Student: The target is a bacterial DUF4280 domain-containing protein: MPAPLIVSGATLACSMGSAPGALTIPPDEQVTIAGAAAATVANTAAVTNVPSFGLCRSLGNPEVSSATSAAQGVLTPQPCLPKIVGPWLPGTAAVLIGRIPAVSQTCTCACAYGGMVSVSRPGQEGVLG
The starting design is a 69-residue minibinder: QSFEERFERLKERYLERANASYKGVELLSLYWDVDEDGRPYLYGTIRFKDKNGNDAKLEVAFYVEELEQ
How does it sit?

Tutor: Nothing here is measured; all structures and effects on binding are computed predictions. The binder's third strand lies along target loops, with its Glu59 and Ala61 forming backbone hydrogen bonds to target Leu96 and Ala94. Other binder residues meet target Arg99 and the stretch from Gly126 to Leu128.

Student: In that strand, binder Leu58 rests against target Ile33, Val95 and Val127. Does L58S weaken the interaction?

Tutor: Yes, the predicted interaction is far weaker, and no reliable pose emerges. Small, polar serine probably cannot fill that hydrophobic patch.

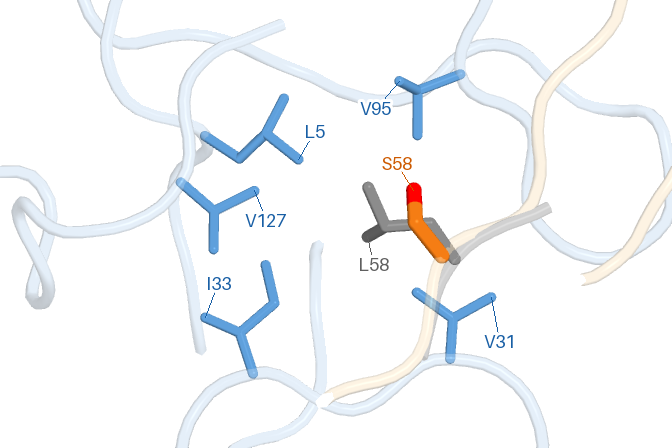
L58S is overlaid on the parent's pose, with the old side chain gray, the new one orange, and target Ile33, Val95 and Val127 blue. Each close-up shows one of several predicted models, with close polar atoms joined by dashes; the text counts only contacts that most of the models share.

Student: Binder Asn19, in the first helix, and Leu28, in the first strand, make no steady target contact. What does N19Q/L28V do?

Tutor: It enhances predicted binding and becomes the parent sequence. Neither new residue holds a target contact. Elsewhere, binder Tyr41 and Glu59 gain hydrogen bonds to target Arg99, and binder Lys51 reaches target Leu128, while contacts with target Ala34 and Glu29 disappear. The effect seems indirect, and neither mutation can be credited alone.

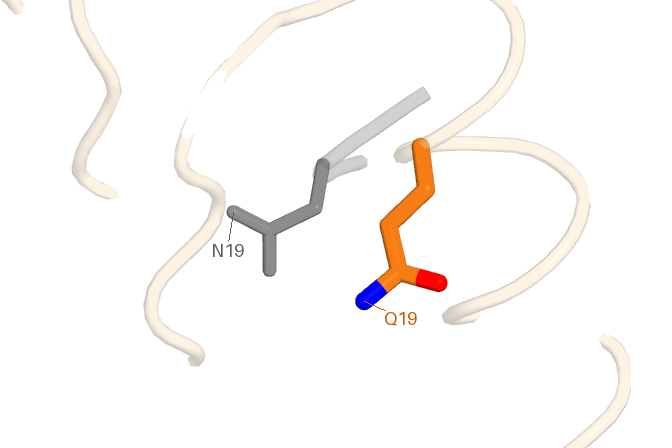
N19Q is shown, with no target residue near enough to draw.

Student: Binder Tyr41, in the second strand, now bonds to target Arg99. Would Y41L be preferred?

Tutor: No, the parent sequence is predicted to bind better. Leucine has no hydroxyl for that bond, which may explain the loss. Binder Leu58 gains target Leu5, but binder Glu59 and Ala61 lose their packing against target Ile97 and Leu96, respectively.

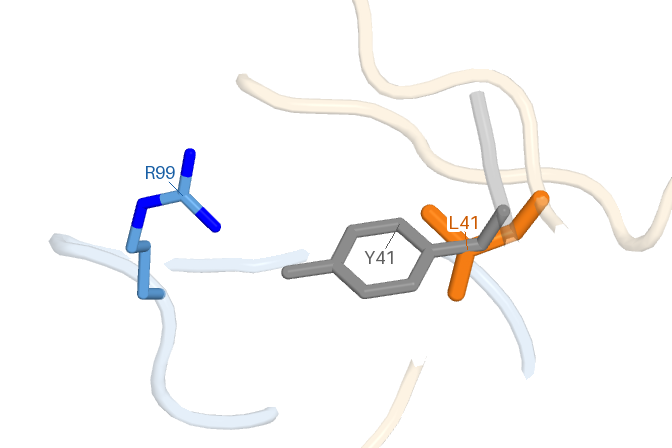
Y41L is shown with target Arg99.

Student: Binder Glu59 lies against target Leu96 and Ile97 and also bonds to the backbone of Gly98 and Arg99. Does E59T weaken the interaction?

Tutor: Yes, severely in the prediction, which cannot place the binder confidently. Threonine is probably too short to reach those backbone groups.

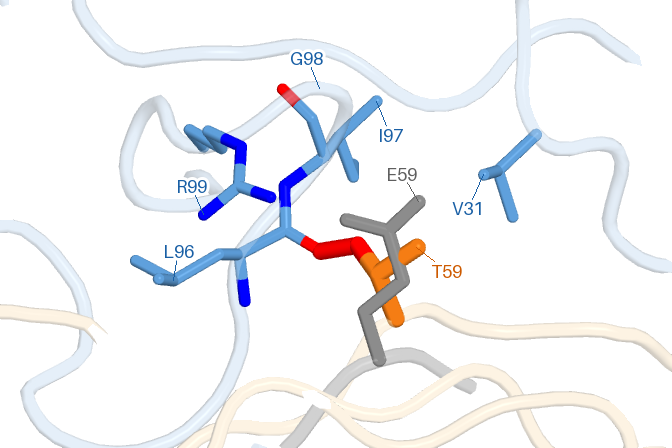
E59T is shown with target Val31 and Leu96 through Arg99.

Student: K51I/E59Q changes that glutamate along with binder Lys51, a loop residue touching target Gly126 and Leu128. What is the consequence?

Tutor: Reduced predicted binding. Binder Ile51 keeps the lysine's contacts, while Gln59 loses target Ile97 and the bond to Arg99. Glutamate's charge may suit this loop better, though the two mutations are not separated here.

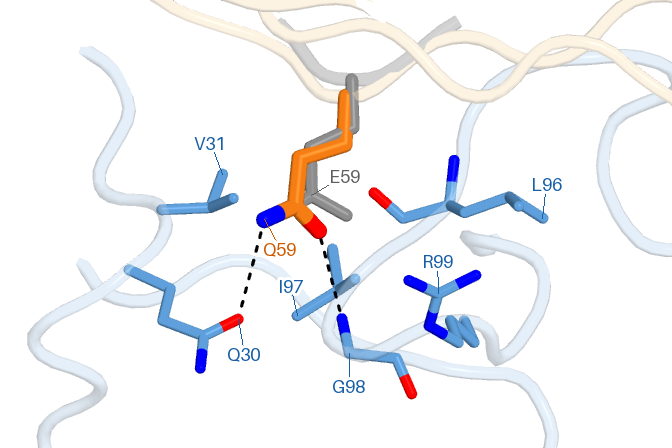
E59Q is shown with target Gln30, Val31 and Leu96 through Arg99.

Student: Binder Tyr43, in the second strand, leans on target Leu96 and Arg99, and binder Val60 on target Ala94. Would Y43V/V60I be preferred?

Tutor: No, the parent sequence is expected to bind far better. The variant has no dependable pose. Losing the aromatic ring could be responsible, as could crowding from isoleucine.

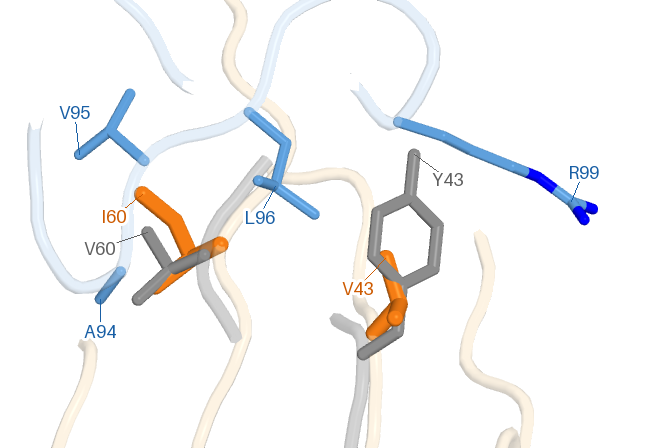
Y43V/V60I is shown with target Ala94, Val95, Leu96 and Arg99.

Student: Binder Phe48, also in the second strand, covers target Val127. Does F48A/K51I, which also replaces the lysine beside target Gly126 and Leu128, weaken the interaction?

Tutor: Yes, predicted binding falls sharply, and the binder's placement becomes uncertain. Removing the ring plausibly leaves a hydrophobic gap, but this round does not isolate that mutation.

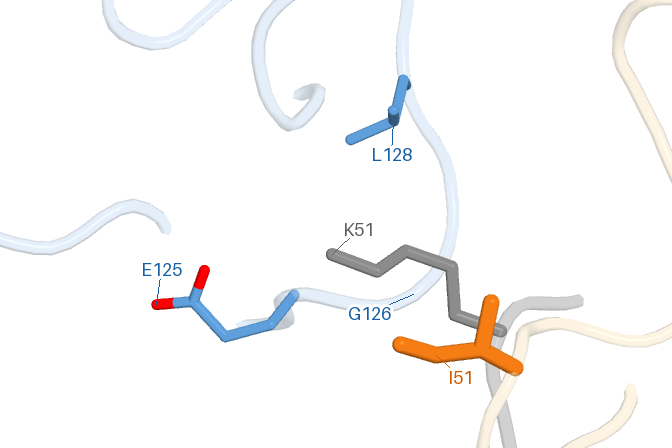
K51I is shown with target Glu125, Gly126 and Leu128.

Student: K23L/K51L changes the same lysine plus binder Lys23, a loop residue without steady target contact. How does binding respond?

Tutor: It is predicted to improve, and this becomes the parent sequence. Binder Leu51 keeps the backbone bond to target Gly126 and the packing against Gly126 and Leu128, while binder Leu23 has no lasting contact. Leucine may suit the nonpolar neighbor better, but the unchanged contacts do not reveal which mutation helps.

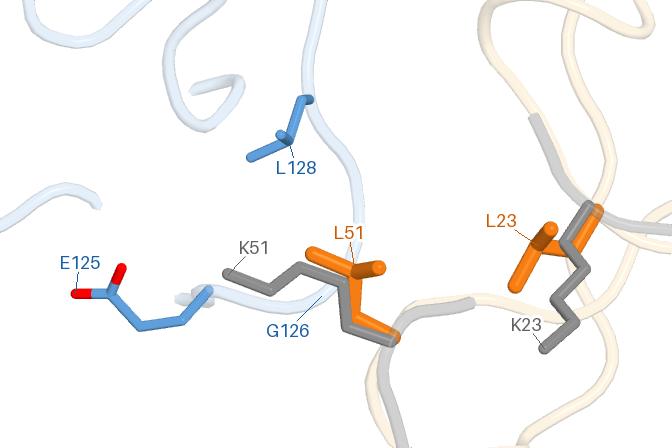
K23L/K51L is shown with target Glu125, Gly126 and Leu128.

Student: Binder Tyr22, in a loop, bonds to the backbone of target Leu128, and binder Val60 now only grazes target Ala94. Would Y22F/V60Y be preferred?

Tutor: No, its predicted binding is far worse, with no trustworthy pose. Phenylalanine lacks the bonding hydroxyl, and tyrosine may be too bulky in place of valine. Either could matter.

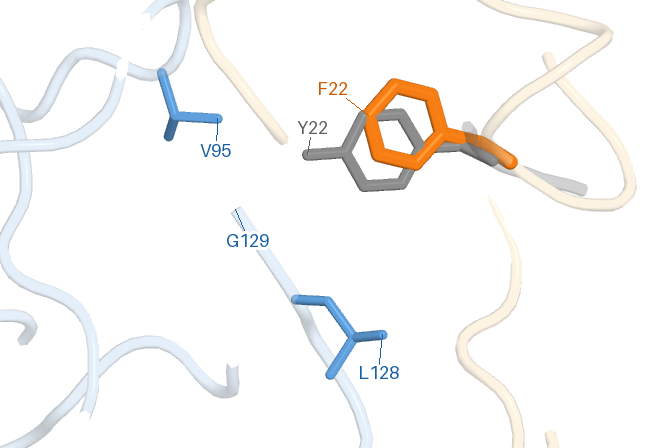
Y22F is overlaid on the parent's pose, with target Val95, Leu128 and Gly129.

Student: Binder Asp33, in the first strand, forms a salt bridge with target Arg99, and binder Phe62 sits against target Ala94. Does D33L/F62I weaken the interaction?

Tutor: Yes, the modelled interaction is much weaker. Both new residues merely brush their partners, and binder Glu59 loses target Ile97. The lost charge pair and reduced packing may both contribute.

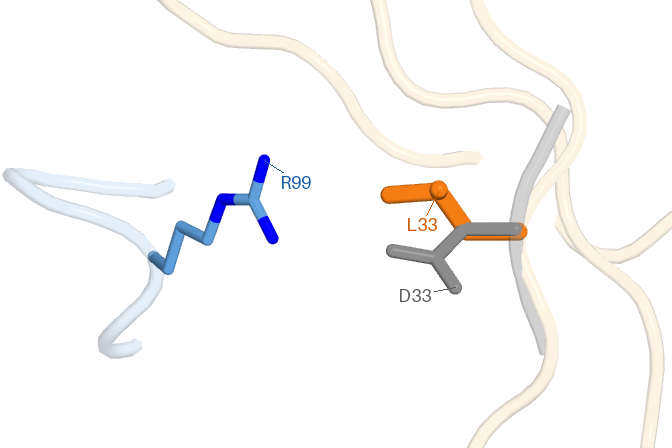
D33L is shown with target Arg99.

Student: F48Y/F62L changes the binder's rings at target Val127 and Ala94. What follows?

Tutor: Greatly reduced predicted binding, without a convincing pose. The added hydroxyl may be unwelcome beside valine, or leucine may cover less surface than the ring it replaces.

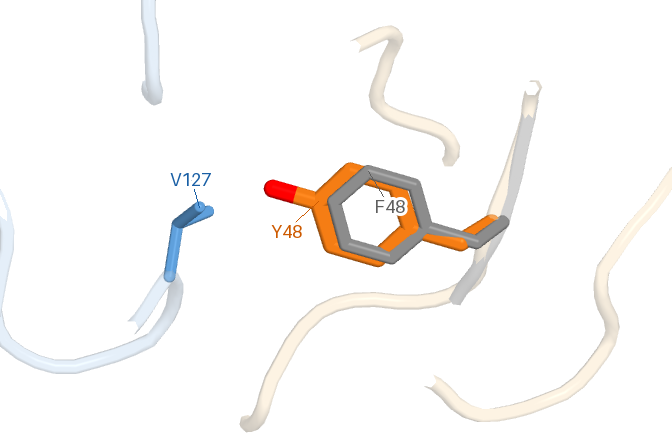
F48Y is overlaid on the parent's pose, with target Val127.

Student: Binder Leu51 touches target Gly126 and Leu128. Would L51I be preferred?

Tutor: No, the parent sequence is predicted to bind better. Isoleucine keeps target Gly126 but loses Leu128. Branching nearer the backbone may fit less well, although isoleucine does reach that residue in K51I/E59Q.

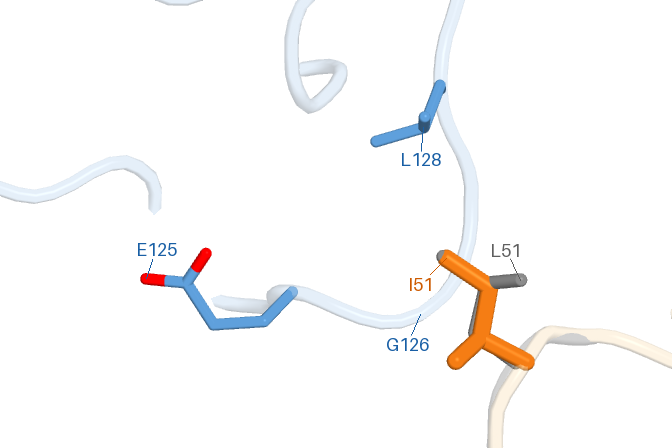
L51I is shown with target Glu125, Gly126 and Leu128.

Student: Does L51A, at those same contacts, weaken the interaction?

Tutor: Yes, and the predicted loss is large. Alanine also keeps target Gly126 and loses Leu128, so the contacts alone do not explain the steeper drop. It probably buries less nonpolar surface.

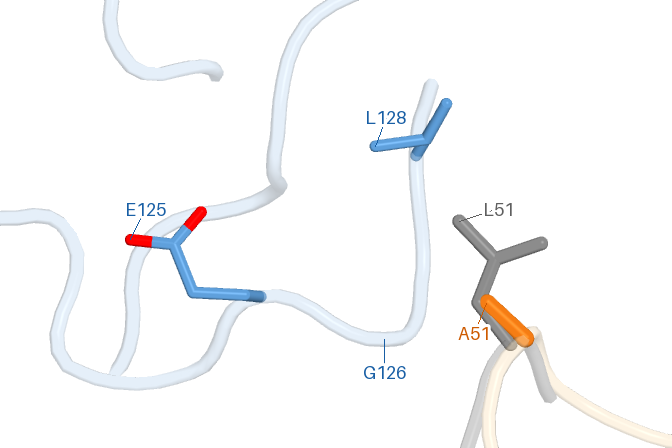
L51A is shown with target Glu125, Gly126 and Leu128.

Student: Binder Ala56, in the third strand, just skims target Val127. What does A56E do?

Tutor: It enhances predicted binding and is carried forward as the parent sequence. Binder Glu56 rests against target Val127 and bonds to the backbone of target Ala34. The longer side chain apparently bridges the two loops, packing with its stem and bonding with its tip.

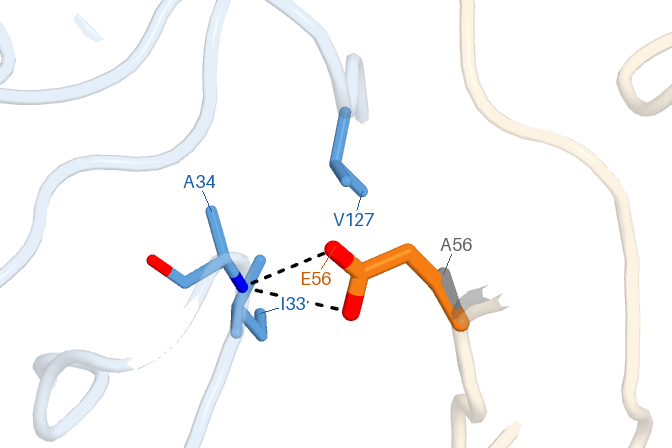
A56E is shown with target Ile33, Ala34 and Val127.

Student: Binder Tyr43 still lies against target Leu96 and Arg99. Would Y43E be preferred?

Tutor: No, predicted binding favors the parent sequence. Glutamate keeps target Leu96 and forms a salt bridge with target Arg99, which also gains a hydrogen bond from binder Tyr31. However, binder Glu59 loses target Ile97. The ring's broad packing may be worth more than the added polar contacts.

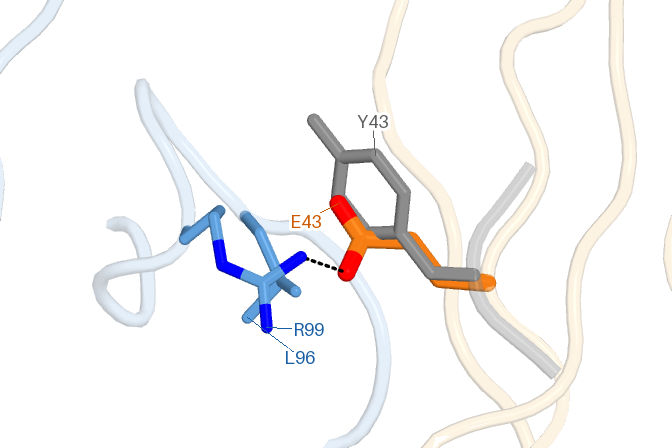
Y43E is shown with target Leu96 and Arg99.

Student: Binder Asp50, in the second strand, touches target Gly126, and binder Glu59 engages target Leu96 through Arg99. Does D50G/E59N weaken the interaction?

Tutor: Yes, computed binding is far weaker. Binder Gly50 hardly reaches target Gly126, and binder Asn59 keeps only its backbone bond to target Leu96. Binder Leu58 and Val60 gain packing against target Leu5 and Ala94 without making up the loss. Asparagine is probably too short, and glycine may loosen the strand.

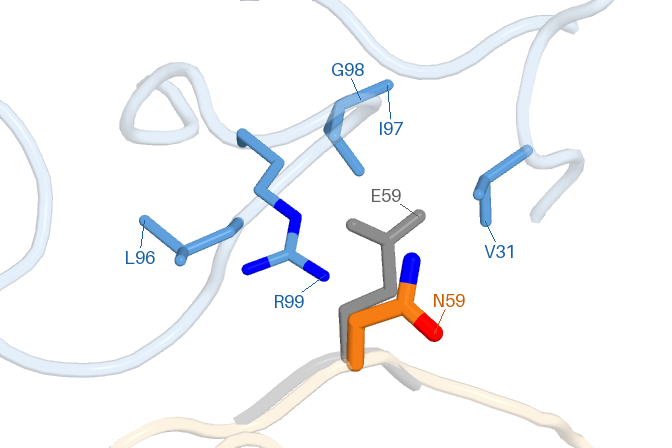
E59N is shown with target Val31 and Leu96 through Arg99.

Student: Binder Glu56 spans target Ala34 and Val127, while binder Ala61 meets target Ala94 and Leu96. What is the effect of E56Q/A61L?

Tutor: Reduced predicted binding. Both positions keep their contacts, but the salt bridge from binder Asp33 to target Arg99 disappears. Leucine's bulk might disturb it, though losing the glutamate's charge could also matter.

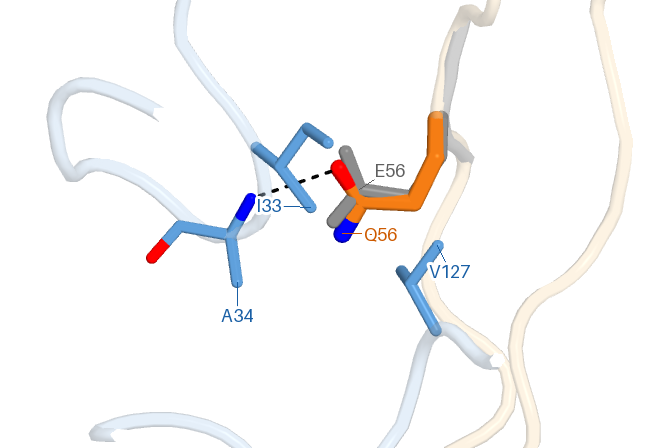
E56Q is shown with target Ile33, Ala34 and Val127.

Student: Which design comes out best?

Tutor: N19Q/K23L/L28V/K51L/A56E, which has a confidently modelled interface and is predicted to bind far better than the start: QSFEERFERLKERYLERAQASYLGVELVSLYWDVDEDGRPYLYGTIRFKDLNGNDEKLEVAFYVEELEQ

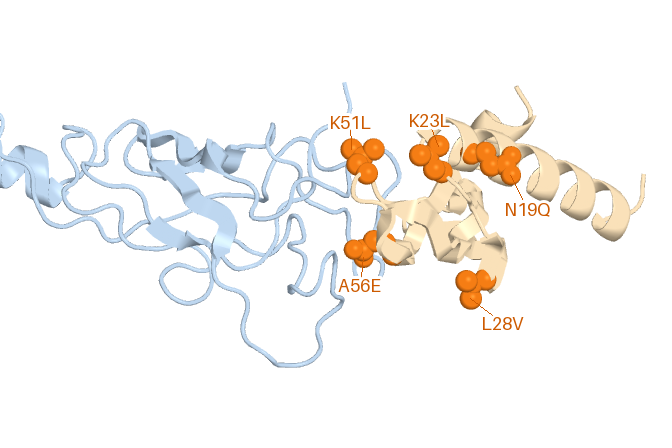
The whole final complex is shown with the target pale blue, the binder pale orange and the side chains that differ from the start as orange spheres.

Student: What does this target want from a binder?

Tutor: The predictions favor a strand that pairs with the backbone of target Ala94 and Leu96, backed by hydrophobic side chains. Binder Leu58 covers target Val95 and Val127, and binder Leu51 reaches target Leu128. Binder Phe48, Phe62 and Tyr22 also look worth keeping, although they change only in paired mutations.

They also favor long polar side chains that reach the target's backbone, namely binder Glu56 and Glu59. Around target Arg99, the preferred arrangement combines binder Asp33 for charge with Tyr41 and Tyr43.

They argue against shrinking binder positions 51, 58 or 59, and against trading the ring at binder position 43 for another salt bridge.